# Fitting a helical minibinder to a GyrI-like protein

How do you cover greasy side chains when they sit among charged ones? That was the problem on this GyrI-like domain-containing protein from Actinomycetes, where the site mixed methionine, valine and aromatic residues with several carboxylates.

Target sequence: MSEIEITEKPLPAVRLAALTETVATQPEVAGVVGPLFDRVADALAPAGASLATPIAEYDMDENGVRITAGFVYDGPALDGIDIVELPAAASAVTGLHLGEMATIDRSWQALYDAITVRGAHAEGPCREVYVRAESEDQLDWITELQQPVVS

Starting binder, 71 residues: DRELYEELVELYEELAEIFKELREALREVVERSDSEESKRKRRYYKEQMMLIWIMQREVWNLIQELWEEMQ

Backbone model:
Amino acid sequence: MSEIEITEKPLPAVRLAALTETVATQPEVAGVVGPLFDRVADALAPAGASLATPIAEYDMDENGVRITAGFVYDGPALDGIDIVELPAAASAVTGLHLGEMATIDRSWQALYDAITVRGAHAEGPCREVYVRAESEDQLDWITELQQPVVS
Amino acid sequence: DRELYEELVELYEELAEIFKELREALREVVERSDSEESKRKRRYYKEQMMLIWIMQREVWNLIQELWEEMQ
Repeated sequence: MSEIEITEKPLPAVRLAALTETVATQPEVAGVVGPLFDRVADALAPAGASLATPIAEYDMDENGVRITAGFVYDGPALDGIDIVELPAAASAVTGLHLGEMATIDRSWQALYDAITVRGAHAEGPCREVYVRAESEDQLDWITELQQPVVS
Repeated sequence: DRELYEELVELYEELAEIFKELREALREVVERSDSEESKRKRRYYKEQMMLIWIMQREVWNLIQELWEEMQ
């Protein structure tokens, strides 16, 4: 059976400590996203904040793929990183990707297929919420895929 | 297999060109109007760009795996 369960639900607004980078032609997301998370984590360490939920946001625009990577954060502004507000969404199609990031694009494809079957349309940036990402082999990783939609 | 590798590289390059064409189309719509028609076109192009980018990343991963096996 399918390894991804698709659900439709609203998304809350989320406040992140984050950094953003746009890539026009870069083929590998991990080569960009990982360093962004590392830079944000380094900036948060002096403030004594423990790292909360990591989230990556991807938006397509006329310059390419805009990537925002950060951690849920309710503290004050910090030098060298941005405070980014991800808006609430009235409806999003979501799914849980279990396991290795190397296969995550198969889950994204299944999720976008589900959007099409429902007669909905993707609207706005998508998100990857890293619910659990602790093992080096990634076998126990849990990533929630989220795409806001309109009918 | 070297033949499969070369076919995947060709596919990757075709996907990259399609992505570029979609980005250029999106840029033209953004420059022209804020009408409801333009908003629908922007949403369509962004959705297509995401789908192509997902495919491009999957093909890239296959190319890297095959390259390493051929070493």

All structures and binding effects here were computed rather than measured, so they may be mistaken.

The binder used two helices. Helix 1 lay mainly along the target's loop from D61 to G64, while helix 2 reached target M60, W108 and Y112.

## Design 1: L26H

Benchmarked against the starting binder, L26H ranked far lower for predicted binding. The leucine, in helix 1, had rested against target D61 and E62. Histidine made a hydrogen bond to E62 but gave up that packing. My inference is that a nonpolar surface suited this spot better, despite the acidic neighbours.

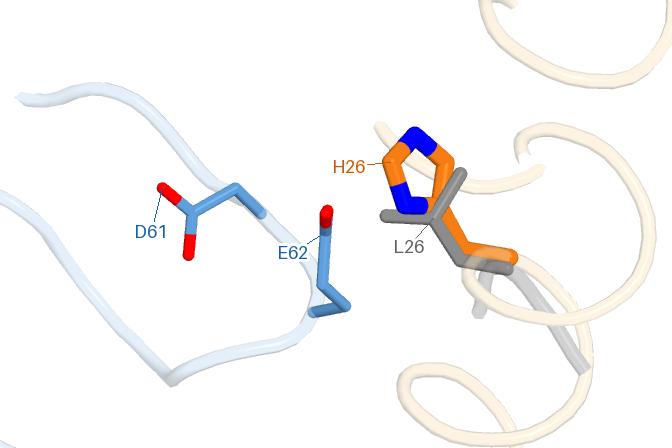
L26H beside target D61 and E62, with the old side chain gray, the new one orange and target residues blue. These views use one predicted model apiece and draw its polar contacts as dashes; the discussion ignores those that don't recur across predictions.

## Design 2: E47L, L51V and W53V

The prediction for this helix 2 trio: probably a much worse binder. E47 had hydrogen-bonded to the backbone of target A122, L51 had covered Y112, and W53 had nestled among V29, Y58, M60 and V65. The variant could not be placed reliably on the target. Shrinking the tryptophan is a plausible cause, but no change was tested alone.

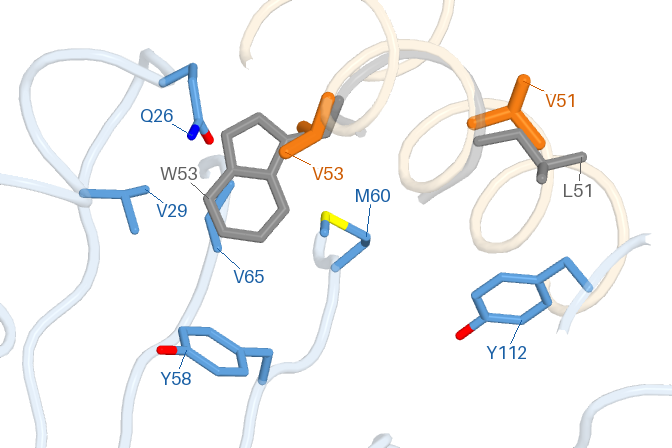
W53V and L51V with target Q26, V29, Y58, M60, V65 and Y112.

## Design 3: R57E

In terms of predicted binding, R57E was an improvement over the starting binder. The arginine, in helix 2, had formed a salt bridge with target D105. Glutamate touched Q26 and D105, putting like charges together, while binder N61 gained a hydrogen bond to D105. Perhaps removing the long arginine let the helix settle more comfortably. The change was carried forward.

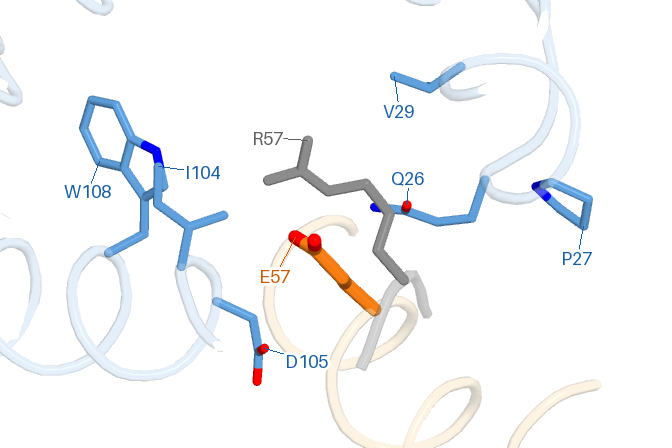
R57E with target Q26, P27, V29, I104, D105 and W108.

## Design 4: E57A

Against the best design so far, E57A ranked higher for computed binding. Alanine kept the contact with target D105, left Q26 and removed the like-charge pairing. Elsewhere, binder R23 gained a hydrogen bond to the backbone of target E62, and binder W53 lost touch with target A24. The progression from arginine to glutamate to alanine suggests that small size mattered more here than a salt bridge. A57 was kept.

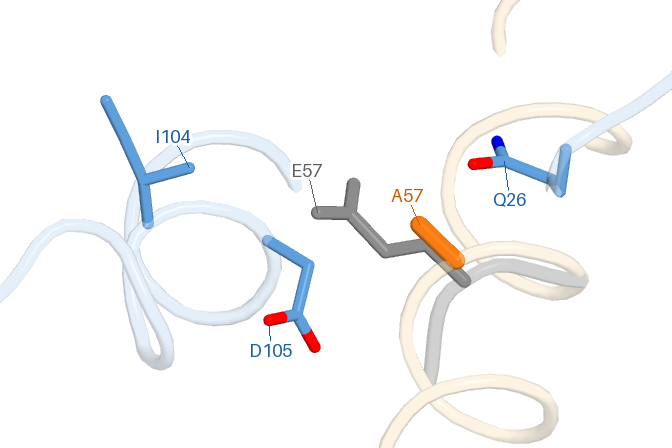
E57A with target Q26, I104 and D105.

## Design 5: E58R

E58R came out as probably neutral for binding. The glutamate, in helix 2, had sat against the like-charged target D105. Arginine touched the same residue without repulsion, and the contacts don't explain why that brought no benefit. E58 stayed.

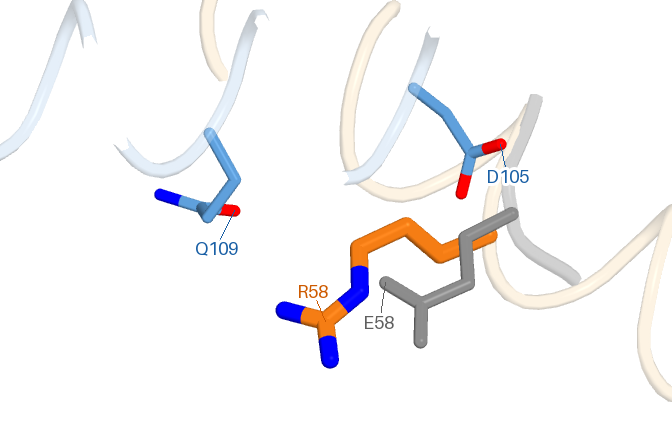
E58R near target D105 and Q109.

## Design 6: E31S

For modelled binding, E31S was neither a gain nor a loss. Neither side chain at this helix 1 position engaged the target consistently. Binder R23 lost its hydrogen bond to the backbone of target E62, apparently at little cost. The change was not retained.

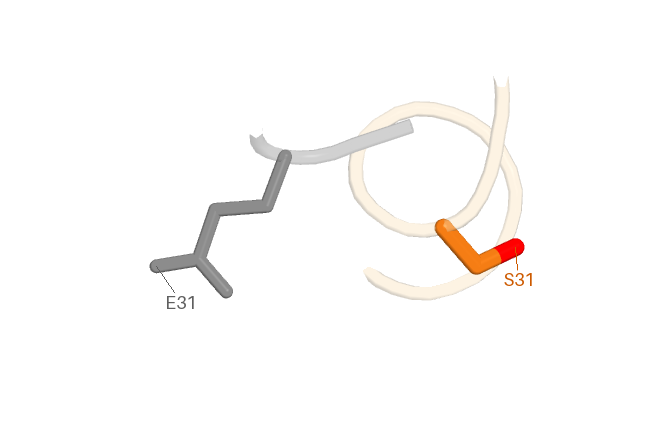
E31S, with the old binder laid onto the new pose and no target residue close enough to draw.

## Design 7: F19M

Benchmarked against the best design so far, F19M ranked about equally for predicted binding. The phenylalanine, in helix 1, had leaned on target M60, whereas methionine found no lasting partner. Binder R23 moved its hydrogen bond from the backbone of target E62 to that of A24, and binder L26 picked up target E62. Those shifts may have offset the losses, which included binder W53's contact with target V23. F19 stayed.

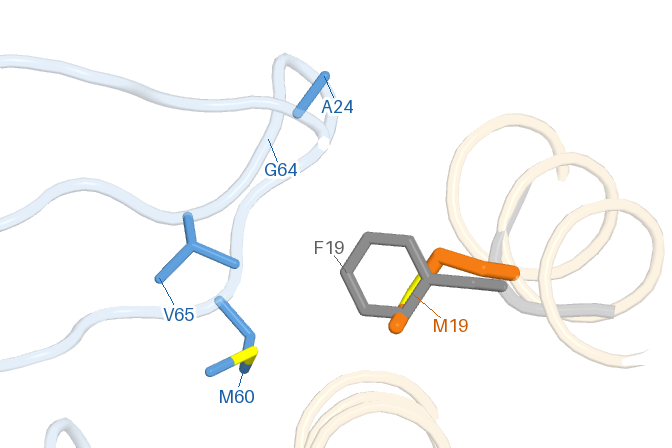
F19M with target A24, M60, G64 and V65.

## Design 8: M49H, W53H and E58I

The computed verdict on these helix 2 changes: probably a far weaker binder. M49 had touched target M60, and E58 had adjoined D105. W53 had lain among target V23, T25, Q26, V29, M60 and V65, with a backbone hydrogen bond to Q26. No trustworthy binding pose emerged afterwards. Smaller, more polar histidines would plausibly cover this greasy patch poorly, though the blame cannot be assigned to any one change.

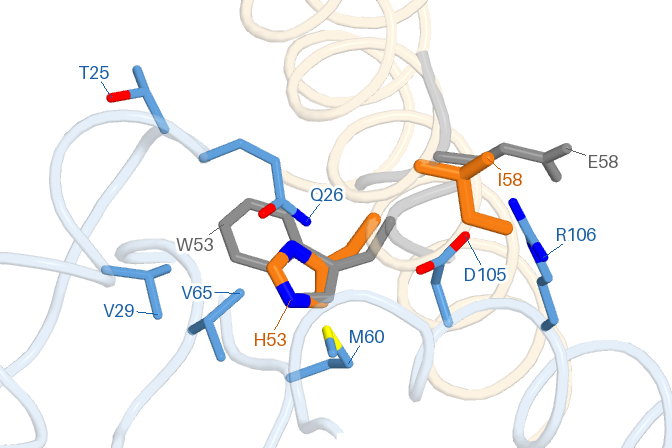
W53H and E58I, with the variant laid onto the earlier design's pose, near target T25, Q26, V29, M60, V65, D105 and R106.

## Design 9: V30L, L51K and Q56E

In predicted binding, this combination was a step up from the best design so far. In helix 1, L30 reached target E62, which valine had not steadily contacted. In helix 2, K51 preserved leucine's contact with target Y112; lysine's hydrocarbon stem can lie along a ring while its charge stays in water. E56 settled against target Q26, which glutamine had only grazed, and binder F19 added target G64.

Fuller coverage of the site's edges may explain the gain, but no single change can take the credit. All three were carried forward.

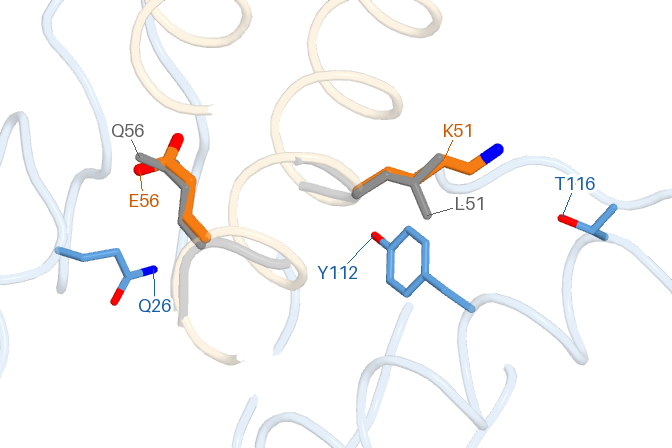
L51K and Q56E with target Q26, Y112 and T116.

## Design 10: K20D, R23K and I52V

Set against the best design so far, this variant ranked about level for expected binding. Positions 20 in helix 1 and 52 in helix 2 had no regular partner before or after. K23 still lay against target E62 and N63 but lacked arginine's hydrogen bond to the E62 backbone. None of the changes was kept.

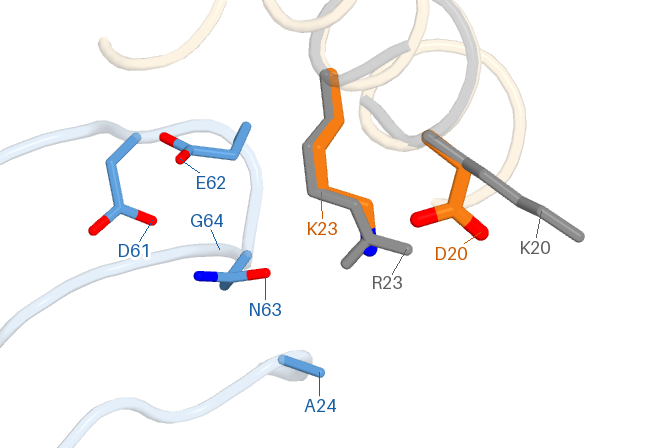
R23K and K20D, with target A24, D61, E62, N63 and G64.

## Design 11: E14G

E14G was predicted to be a neutral change. This helix 1 position stayed off the interface with either residue. Glycine generally destabilises helices, so it had little to recommend it, and E14 remained.

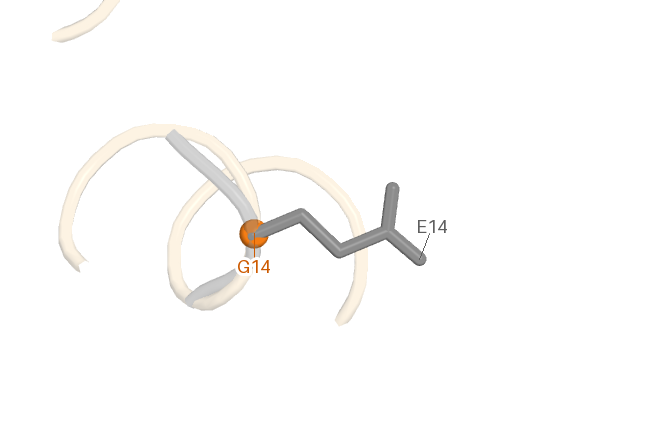
E14G, with no target residue close enough to draw.

## Design 12: A16L, I18E and L66A

In terms of computed binding, these changes neither helped nor hurt. Unlike alanine, L16 in helix 1 just brushed target T25, while positions 18 and 66 remained off the interface. Binder A57 gained contact with target Q26 as binder Y12 and E56 lost it, and binder F19 left target G64. The trio was not retained.

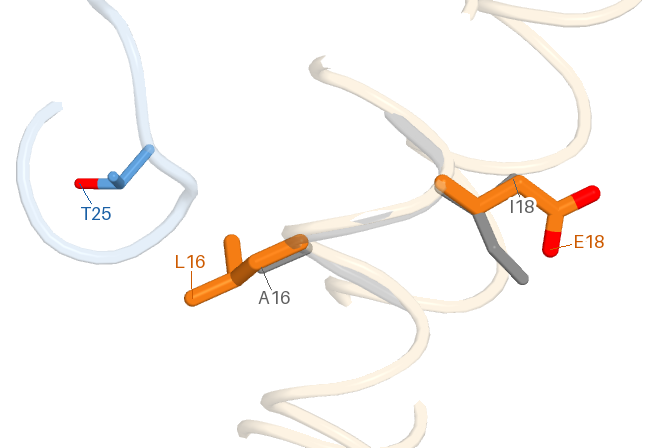
A16L and I18E, with target T25.

## Design 13: R23K

Compared with the best design so far, R23K alone ranked about the same for predicted binding. Lysine again kept the contacts with target E62 and N63 without the backbone hydrogen bond. That bond therefore looked dispensable, with either long, positive side chain suiting the acidic loop. R23 stayed.

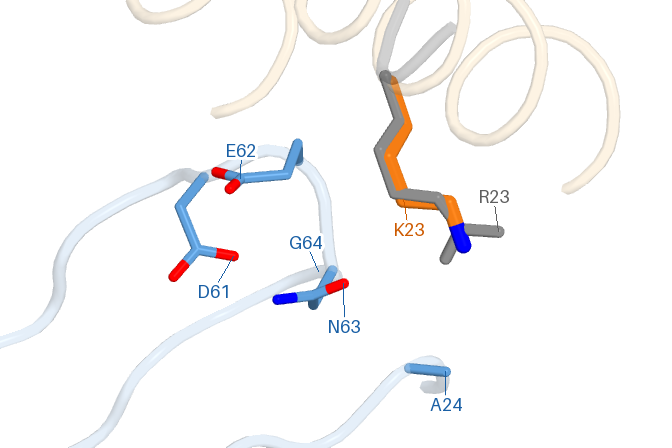
R23K with target A24, D61, E62, N63 and G64.

## Design 14: I18E

The prediction for I18E alone: probably no real effect on binding. Neither residue held a target contact from helix 1, which may be why the added charge was tolerated. I18 was left in place.

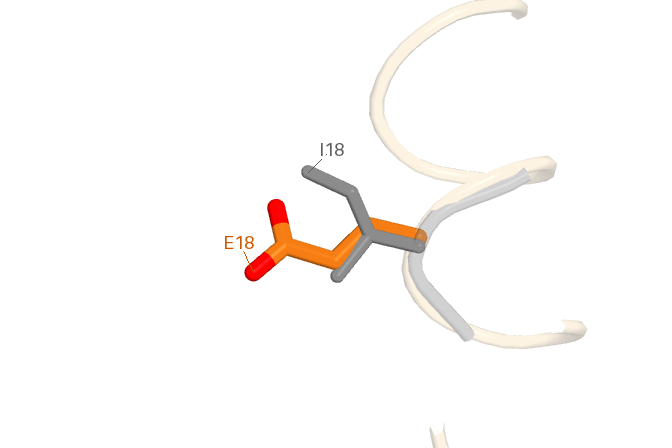
I18E, with no target residue near enough to show.

## Design 15: E58D

For modelled binding, E58D was no step forward or back. Glutamate by now only skimmed target D105. The shorter aspartate sat against that like charge but also formed a salt bridge with target R106, so attraction and repulsion may have cancelled. It was not adopted.

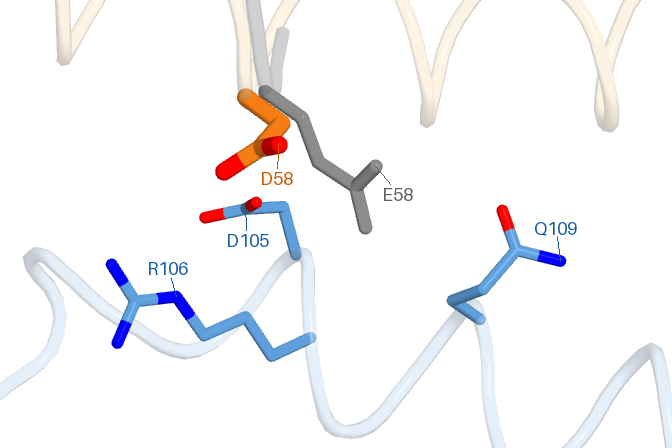
E58D with target D105, R106 and Q109.

## Design 16: E58R

Benchmarked against the best design so far, which now included L30, K51 and E56, E58R ranked about equally for predicted binding. Arginine turned a glancing contact with target D105 into a salt bridge, and binder E65 paired with target R106. Exposed ion pairs often gain little over contact with water, which could explain this position's indifference to charge. E58 stayed.

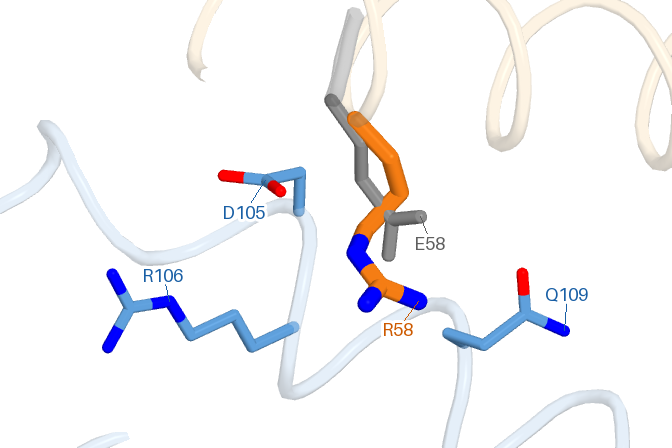
E58R with target D105, R106 and Q109.

## Design 17: E21A

E21A was, by computation, probably neutral for binding. Neither glutamate nor alanine at this helix 1 position engaged the target, and the change was not kept.

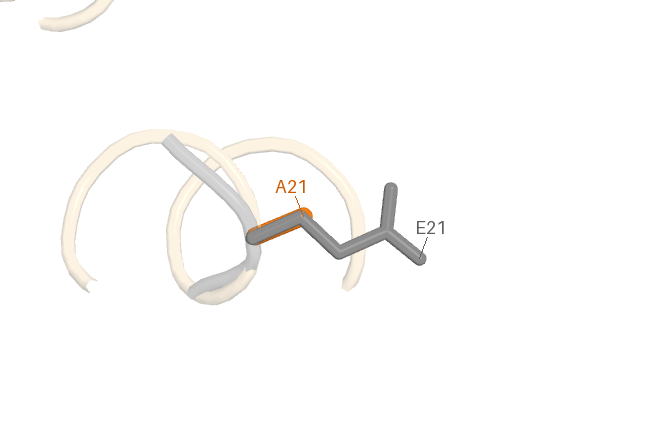
E21A, with no target residue within drawing range.

## What this target wants from a binder

The best overall was design 9, carrying V30L, L51K, Q56E and R57A. It was predicted to bind far better than the start, with a confidently modelled interface.

Final binder: DRELYEELVELYEELAEIFKELREALREVLERSDSEESKRKRRYYKEQMMKIWIMEAEVWNLIQELWEEMQ

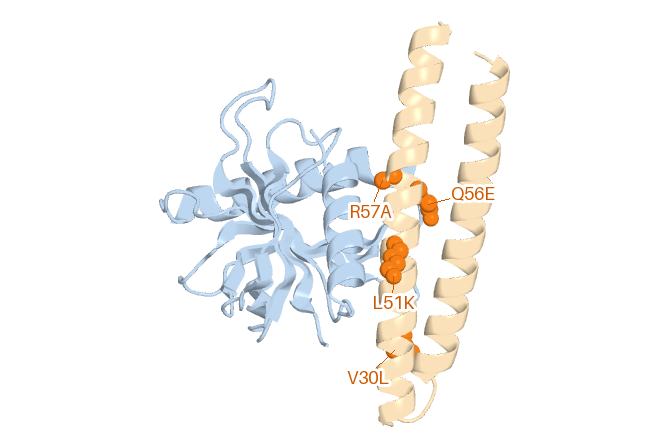
The whole final complex, with the target pale blue, the binder pale orange and side chains that differ from the start as orange spheres.

The predictions favored a nonpolar centre on helix 2. Binder W53 filled the patch around target V29, M60 and V65, M49 and M50 covered target M60, and M50 and I54 met target W108 and Y112. These preferences rest mostly on contacts, since M50 and I54 were never varied and M49 and W53 changed only in combinations.

Around that centre, binder R43 and K46 paired with target E123 and D59, while binder E47 and N61 hydrogen-bonded to target H121 and D105. Along the acidic loop, the models favored leucine at binder position 26 and accepted arginine or lysine at 23. They preferred small, uncharged alanine at 57, and favored L30, K51 and E56 as a set.

The predictions argued against histidine at 26 and against combinations that replaced W53 with something smaller. They also gave no reason to chase salt bridges to target D105: arginine at 58 added nothing, and arginine at 57 was better removed.